# Designing a nanobody against an Ada DNA repair metal-binding domain

The target was an Ada DNA repair metal-binding domain-containing protein from Bacteroidota.

Target sequence: MINHKDMGSNSEERRKVIIPLIRKGYITLAGYKKGKIYGLLTCSSGKRMEVENRVFFKNEAEATTNGYRPCGHCMKDKYEHWKREHTSKITR

Starting nanobody, numbered sequentially along the chain: QVQLVESGGGLVQAGGSLRLSCAASGSRVSDYAIGWYRQAPGKQRELVAAILSDGSTFYADSVKGRFTLSRDNAKNTVYLQMNSLKPEDTAVYYCNVIYLGNYWGQGTQVTVSS

Backbone model:
């Protein structure tokens, strides 16, 4: 899990590191640390995230291992599947 | 599980050189993207250089041309060669797997005197 705030002292420096990592496949997902939600890098909901709350993941396996769930907006089908699995484990 | 230990810091005059070592154990260092970070007093920790598993390297603008990453797979170690050191390079330096941003070692102190 990559903490966005650690990638540089300002937005320009962070972008210079993050963009190559995305292009080379080391980052494929973003995460909201406070809410434990991961989503697509293109998700428009990410605009409201502060740098200290933004994280990045290599893949979904890393995100789910860190306790993150799929975004209900940009990953709706995966969120519905996740929701069914987690609600079915609670009962009884 | 990979464990990383930083070493090679010290006191050096401006214009001098140091080589930092990031020694890995438990896994091969070449299987990971390794970053060198620094934190000066009162400042946020920042990435200064990274080496990817394919050998590609990235440098912050403030160190580009002065710092060089290398990897020695036989010693399972990543090195940061720091040349033309400046007082603003004074910081605690950390190495880490880029995906392990929640776990940090003690680091190694670099102090550059004028």
């Amino acid at each position: 899990m990559i903490n966005h705030k650690d990638m540089g002292s300002n937005s320009e420096e962070r972008r210079k590191v993050i963009i190559p990592l995305i292009r080379k496949g080391y980052i494929t997902l973003a995460g909201y640390k406070k809410g434990k939600i991961y989503g697509l890098l293109t998700c428009s909901s990410g605009k409201r995230m502060e740098v200290e709350n933004r994280v990045f993941f290599k893949n979904e396996a890393e995100a789910t291992t860190n306790g993150y769930r799929p975004c209900g907006h940009c990953m709706k089908d995966k969120y519905e599947h996740w929701k069914r699995e987690h609600t079915s484990k609670i009962t009884r | 599980q990979v464990q990383l230990v930083e070493s090679g810091g010290g006191l050096v005059q401006a214009g001098g050189s140091l080589r930092l070592s990031c020694a890995a154990s438990g896994s091969r260092v070449s299987d990971y993207a390794i970053g060198w970070y620094r934190q000066a007093p009162g400042k946020q920790r920042e990435l200064v250089a990274a080496i990817l598993s394919d050998g590609s390297t990235f440098y912050a603008d403030s160190v580009k041309g002065r710092f060089t990453l290398s990897r020695d797979n036989a010693k399972n170690t990543v090195y940061l060669q720091m040349n033309s050191l400046k007082p603003e390079d004074t910081a605690v330096y950390y190495c880490n797997v880029i995906y392990l941003g929640n776990y940090w070692g003690q680091g190694t102190q670099v102090t550059v005197s004028s």

All structures here were modelled, and every binding outcome is a prediction drawn from those models rather than a measurement.

## I98M

Ile98, in the nanobody's CDR3, packed against Ile2 near the target's N-terminus. It would seem that I98M lowered predicted affinity relative to the starting design, which served as the reference. The variant could not be placed on the target with confidence. Methionine is hydrophobic too, but more flexible, and in this setting it may have gained too little packing to pay for being held still.

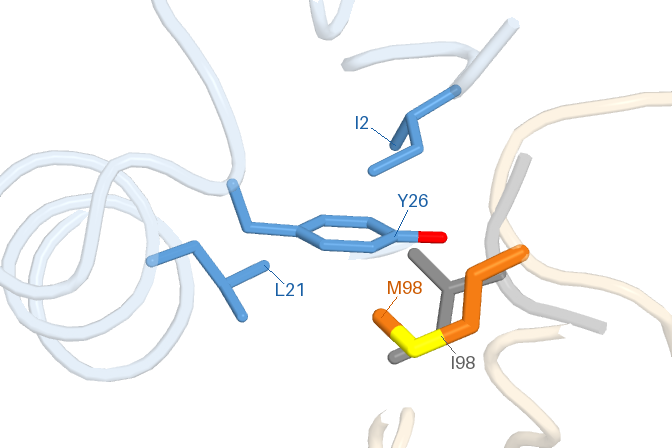
The I98M change beside target Ile2, Leu21 and Tyr26, with the old side chain in gray, the new one in orange and target residues in blue. Each close-up shows one of several predicted models, with close polar atoms joined by dashes; the discussion ignores those that don't recur across predictions.

## N102D

Asn102 in CDR3 only grazed the target's Met1 and Asn3. In our computational screen, N102D was predicted to weaken binding, and no reliable pose emerged. Aspartate keeps the shape of asparagine but gives up its hydrogen-bond donor and adds a charge. Such slight original contacts offered little to explain the loss.

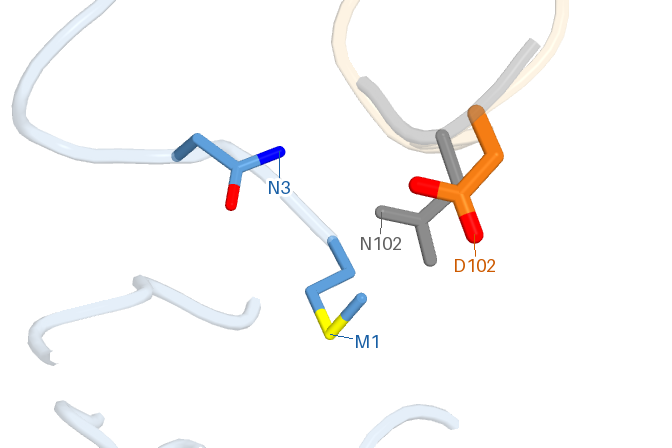
The N102D change near target Met1 and Asn3.

## F58K

Phe58 in CDR2 lay against Pro20 and Lys24 on a target helix. Set against the reference, F58K was predicted to underperform. Its position on the target was uncertain, but a lysine would have replaced a nonpolar surface with a positive charge close to the target's Lys24, which probably suited this patch poorly.

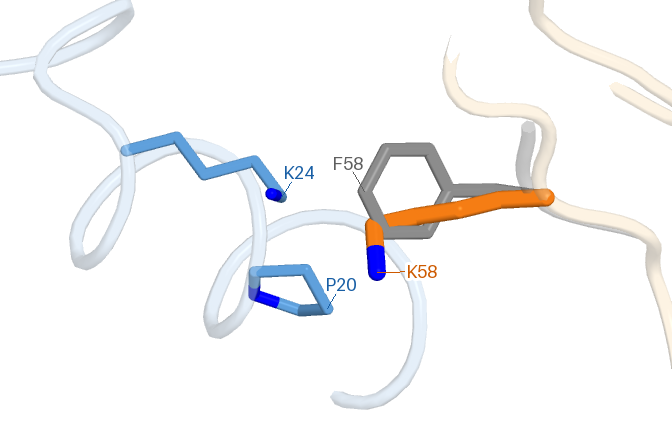
The F58K variant laid onto the earlier design's pose, with target Pro20 and Lys24.

## L52I

Leu52, also in CDR2, packed against the target's Leu21, Lys24 and Tyr26. The models suggested that L52I reduced affinity, and they gave no dependable complex. Isoleucine has the same volume as leucine but branches nearer the backbone, so this site may have been sensitive to shape as well as hydrophobicity.

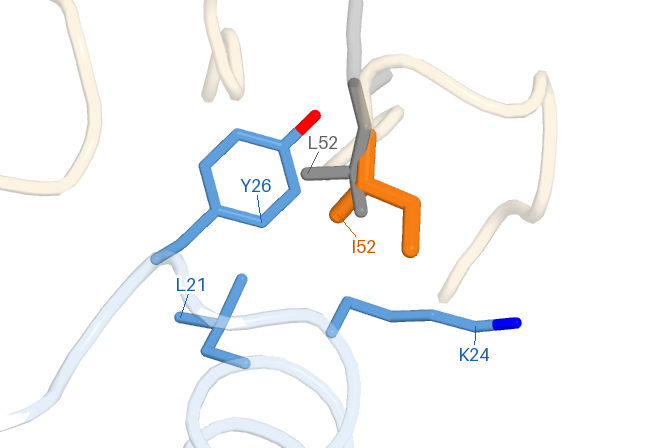
The L52I change among target Leu21, Lys24 and Tyr26.

## G101E

Gly101 in CDR3 used its backbone to hydrogen-bond with the backbone of target Met1 and with target Asn3. The screen predicted weaker binding for G101E, and the variant found no convincing placement. Glycine allows close approach and unusual backbone angles, and adding a side chain may have compromised either.

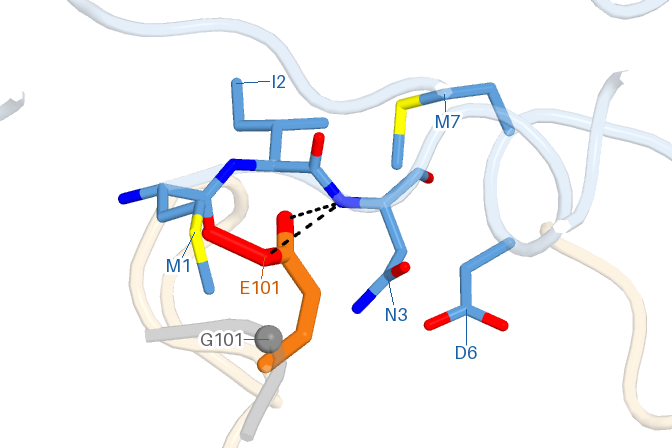
The G101E change with target Met1, Ile2, Asn3, Asp6 and Met7.

## I98R

The next change replaced the nanobody's Ile98, which rested on target Ile2, with arginine. I98R fell behind the reference in predicted binding. There was no trustworthy pose to inspect, though a long, charged side chain was plausibly a poor partner for that aliphatic residue.

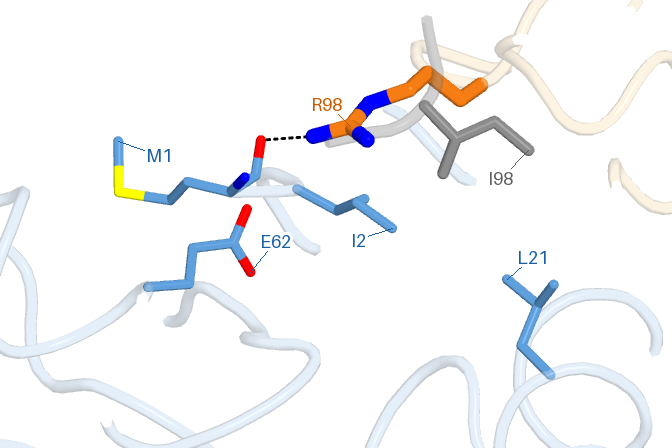
The I98R change with target Met1, Ile2, Leu21 and Glu62.

## L100I

Leu100 in CDR3 made only glancing contact with target Met1. It would seem that L100I left modelled affinity lower, with the binding mode unresolved. The contacts did not account for this, although branching next to the backbone might have disturbed the loop between the hydrogen-bonding Tyr99 and Gly101.

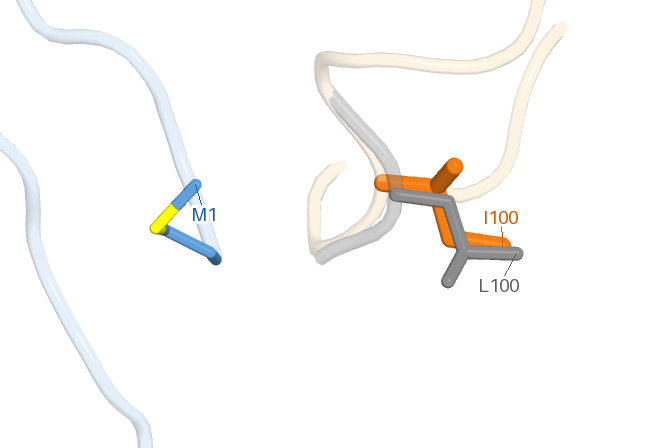
The L100I change near target Met1.

## F58W

Here the nanobody's Phe58, lying on target Pro20 and Lys24, became tryptophan. Our screen predicted that F58W would weaken binding, and the complex could not be modelled confidently. The residue stayed aromatic, so the larger ring may simply have been too bulky against the helix.

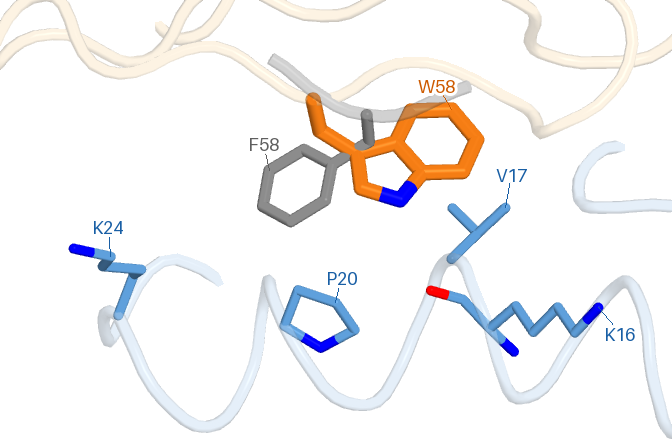
The F58W change beside target Lys16, Val17, Pro20 and Lys24.

## A33S

Ala33 in CDR1 touched the target's Tyr26 with its methyl group. Compared with the reference, A33S was predicted to do worse, and its pose remained uncertain. Serine probably added polarity where a nonpolar surface was preferred against the ring.

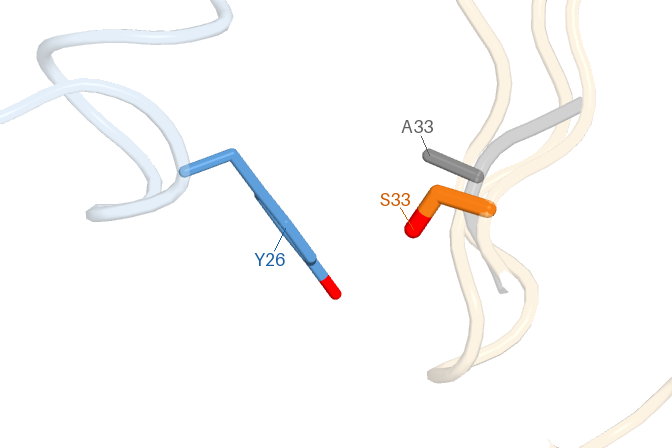
The A33S change beside target Tyr26.

## N102H

The nanobody's Asn102, at the fringe of target Met1 and Asn3, was next changed to histidine. Modelled affinity appeared to drop with N102H, and no firm placement was found. Both a charged replacement and a larger ring had now fared worse, which hinted that asparagine served the loop itself in a way the interface contacts did not reveal.

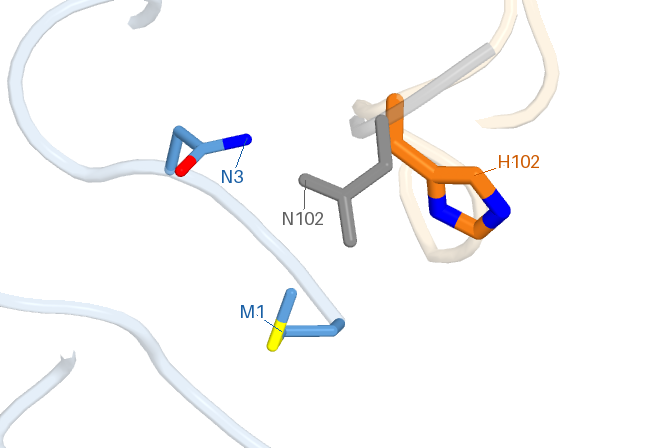
The N102H change near target Met1 and Asn3.

## Y99F

Tyr99 in CDR3 packed against the target's Ile2, Tyr26, Lys58 and Glu62. Its backbone paired with that of target Met1, and its hydroxyl hydrogen-bonded to the backbone of target Tyr26. In the screen, Y99F was predicted to weaken binding, and it yielded no reliable complex. Phenylalanine lacks only the hydroxyl, so the lost bond to Tyr26 was the likeliest cause.

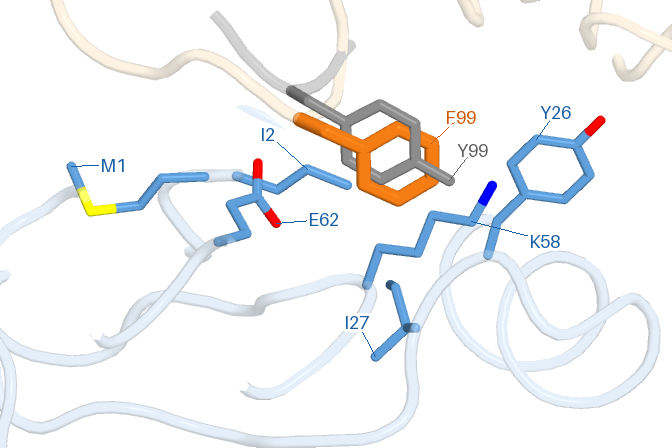
The Y99F change with target Met1, Ile2, Tyr26, Ile27, Lys58 and Glu62.

## L100V

Valine was then tried in place of the nanobody's Leu100, which just brushed target Met1. L100V trailed the reference in predicted binding and gave no clear pose. Valine branches at the same carbon as isoleucine, so an effect on the loop was again possible, but the contacts could not settle it.

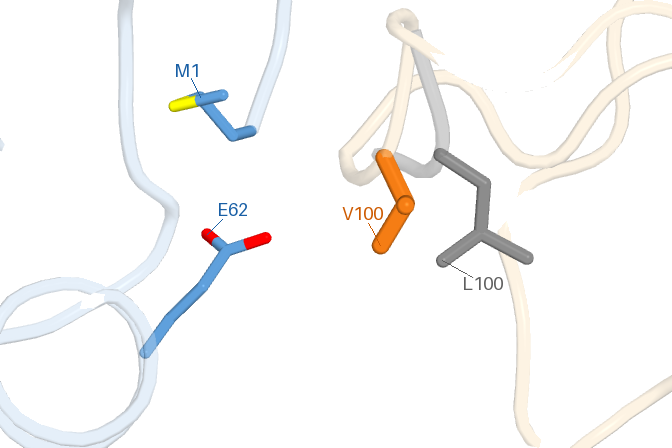
The L100V change with target Met1 and Glu62.

## A33L

The nanobody's Ala33, in contact with target Tyr26, was changed to leucine. It would seem that A33L raised predicted affinity, and this variant became the reference.

Leu33 still packed on Tyr26, probably covering the ring more fully than a methyl group could. The interface also adjusted elsewhere. Framework Asp61 gained packing against target Glu13, while in CDR2 the Ser53 backbone lost its hydrogen bond to target Tyr26 and Ser56 lost its bond to target Lys24. Better nonpolar packing apparently outweighed those losses.

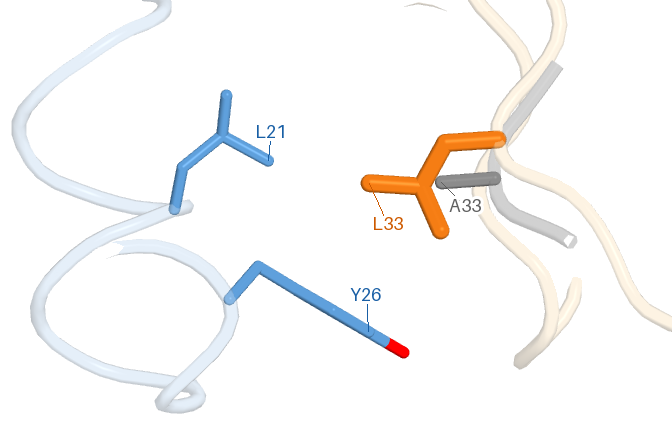
The A33L change beside target Leu21 and Tyr26.

## Y99R

In the new reference, the nanobody's Tyr99 packed on target Ile2, Tyr26 and Lys58 and kept its hydrogen bonds to the Met1 and Tyr26 backbones. Our screen predicted that Y99R would weaken binding greatly, and the variant had no credible pose. Arginine removed both ring and hydroxyl and would have brought positive charge near target Lys58. Together with Y99F, this suggested that the site needed the whole tyrosine side chain.

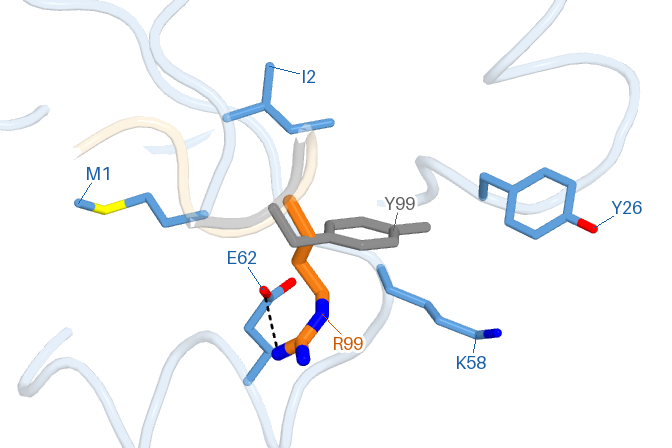
The Y99R change with target Met1, Ile2, Tyr26, Lys58 and Glu62.

## I98M on the A33L background

With Leu33 present, the nanobody's Ile98 touched target Met7 as well as Ile2. Against this reference, I98M was predicted to perform far better, and it was carried forward.

Met98 packed on the same residues, so no new partner explained the gain. The identical change had been unfavorable in the starting design, and only position 33 differed between the two backgrounds. Leu33 may have settled the nanobody so that a flexible side chain could fit snugly between target Ile2 and Met7.

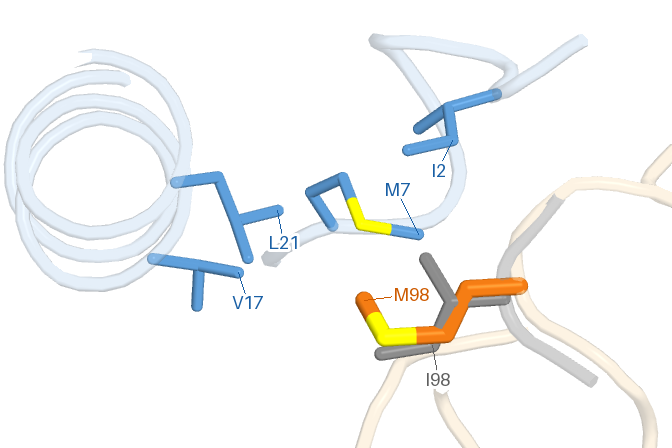
The I98M change with target Ile2, Met7, Val17 and Leu21.

## F58L

In the A33L/I98M reference, the nanobody's Phe58 sat against Lys16 and Val17, further along the target helix than at the start. The models suggested that F58L increased affinity, and the change was kept.

Leu58 packed on target Val17 and Pro20, both nonpolar. A compact hydrophobic residue seemed to fit this surface best, consistent with the poorer predictions for charged lysine and bulky tryptophan, although those were tried on the starting background.

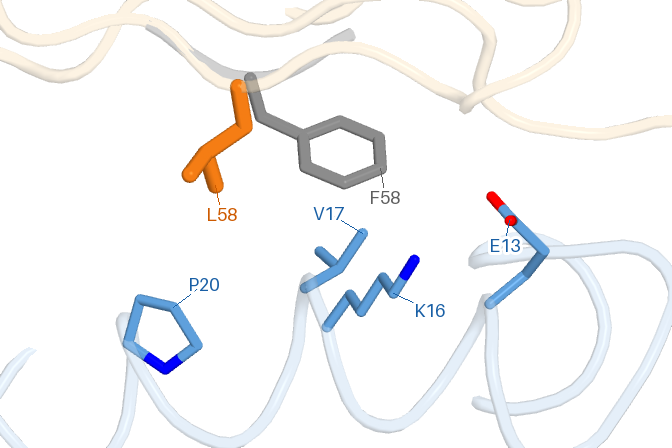
The F58L change beside target Glu13, Lys16, Val17 and Pro20.

## L100R

In the A33L/F58L/I98M reference, the nanobody's Leu100 still had only marginal contact with target Met1. The screen predicted much weaker binding for L100R. Arg100 likewise only skimmed Met1, so direct contacts did not explain the drop. Since isoleucine and valine had also fared worse, leucine may have helped to support the CDR3 conformation.

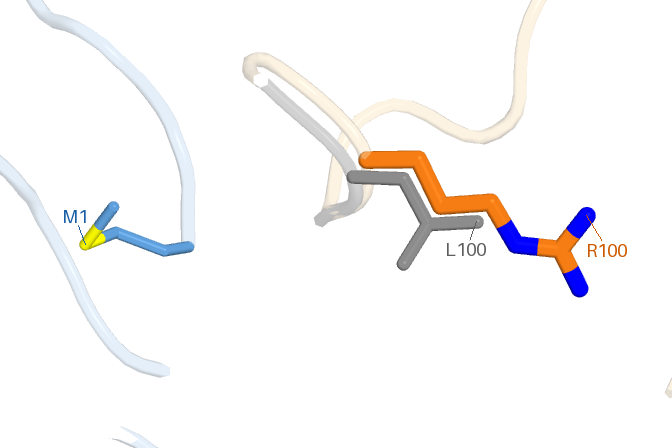
The L100R change near target Met1.

## L33Y

The nanobody's Leu33, packed against target Tyr26, was replaced with tyrosine. L33Y fell far short of the reference in predicted binding, and no well-defined complex resulted. The rigid ring was probably too large for the space. Across the series, serine seemed too polar, alanine rather small and leucine the best fit.

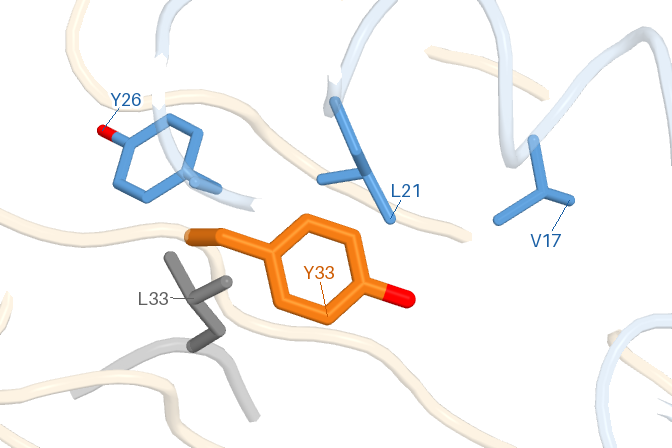
The L33Y change with target Val17, Leu21 and Tyr26.

## G101T

The backbone of the nanobody's Gly101 was still hydrogen-bonded to target Met1 and Asn3. It would seem that G101T left predicted affinity far lower. Thr101 made a side-chain hydrogen bond to Asn3, but the original backbone bonds were gone, and framework Asp61 lost a backbone hydrogen bond to target Glu13. As with glutamate, a side chain here probably kept the loop from lying close against the target's N-terminus.

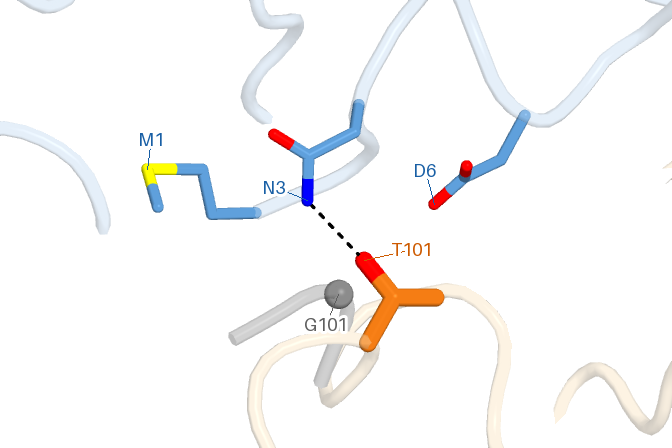
The G101T change with target Met1, Asn3 and Asp6.

## The A33L/F58L/I98M design

The best design overall was A33L/F58L/I98M. It was predicted to bind far better than the starting nanobody, and its interface was modelled with confidence.

Final sequence: QVQLVESGGGLVQAGGSLRLSCAASGSRVSDYLIGWYRQAPGKQRELVAAILSDGSTLYADSVKGRFTLSRDNAKNTVYLQMNSLKPEDTAVYYCNVMYLGNYWGQGTQVTVSS

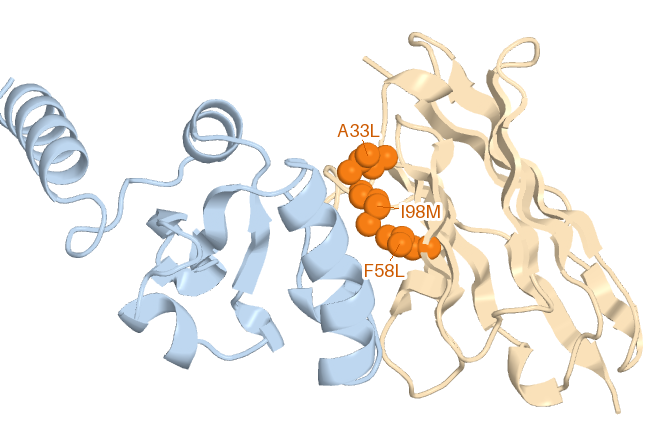
The final complex, with the target in pale blue, the nanobody in pale orange and the side chains changed by A33L/F58L/I98M as orange spheres.

## What this target wants from a binder

The predictions favored medium-sized, nonpolar side chains at three binder positions: leucine at 33 against target Tyr26, leucine at 58 against Val17 and Pro20, and methionine at 98 against Ile2 and Met7. Methionine helped only once Leu33 was present, so a change rejected on one background could be worth retrying on another. Leucine was also preferred to its isomer at 52, against target Leu21, Lys24 and Tyr26.

In CDR3, the models favored keeping Tyr99, with its hydroxyl bonded to the target's Tyr26 backbone, and Gly101, which with Tyr99 held the backbone of target Met1. Leu100 and Asn102 were best left alone despite their slight contacts.

Several other contacts supported the final model but were never varied. Framework Tyr37 and Leu47 covered target Met7, and Leu47 paired its backbone with target Asp6. Ser53 hydrogen-bonded to target Tyr26, while Asp54 and Asp61 formed salt bridges with target Lys24 and Lys16, respectively. Asp61 also lay close to the like-charged target Glu13.

The predictions argued against charged residues at 58 and 98 through 102, large rings at 33 and 58, a small polar residue at 33, branching next to the backbone at 52 and 100, and replacing the glycine at 101.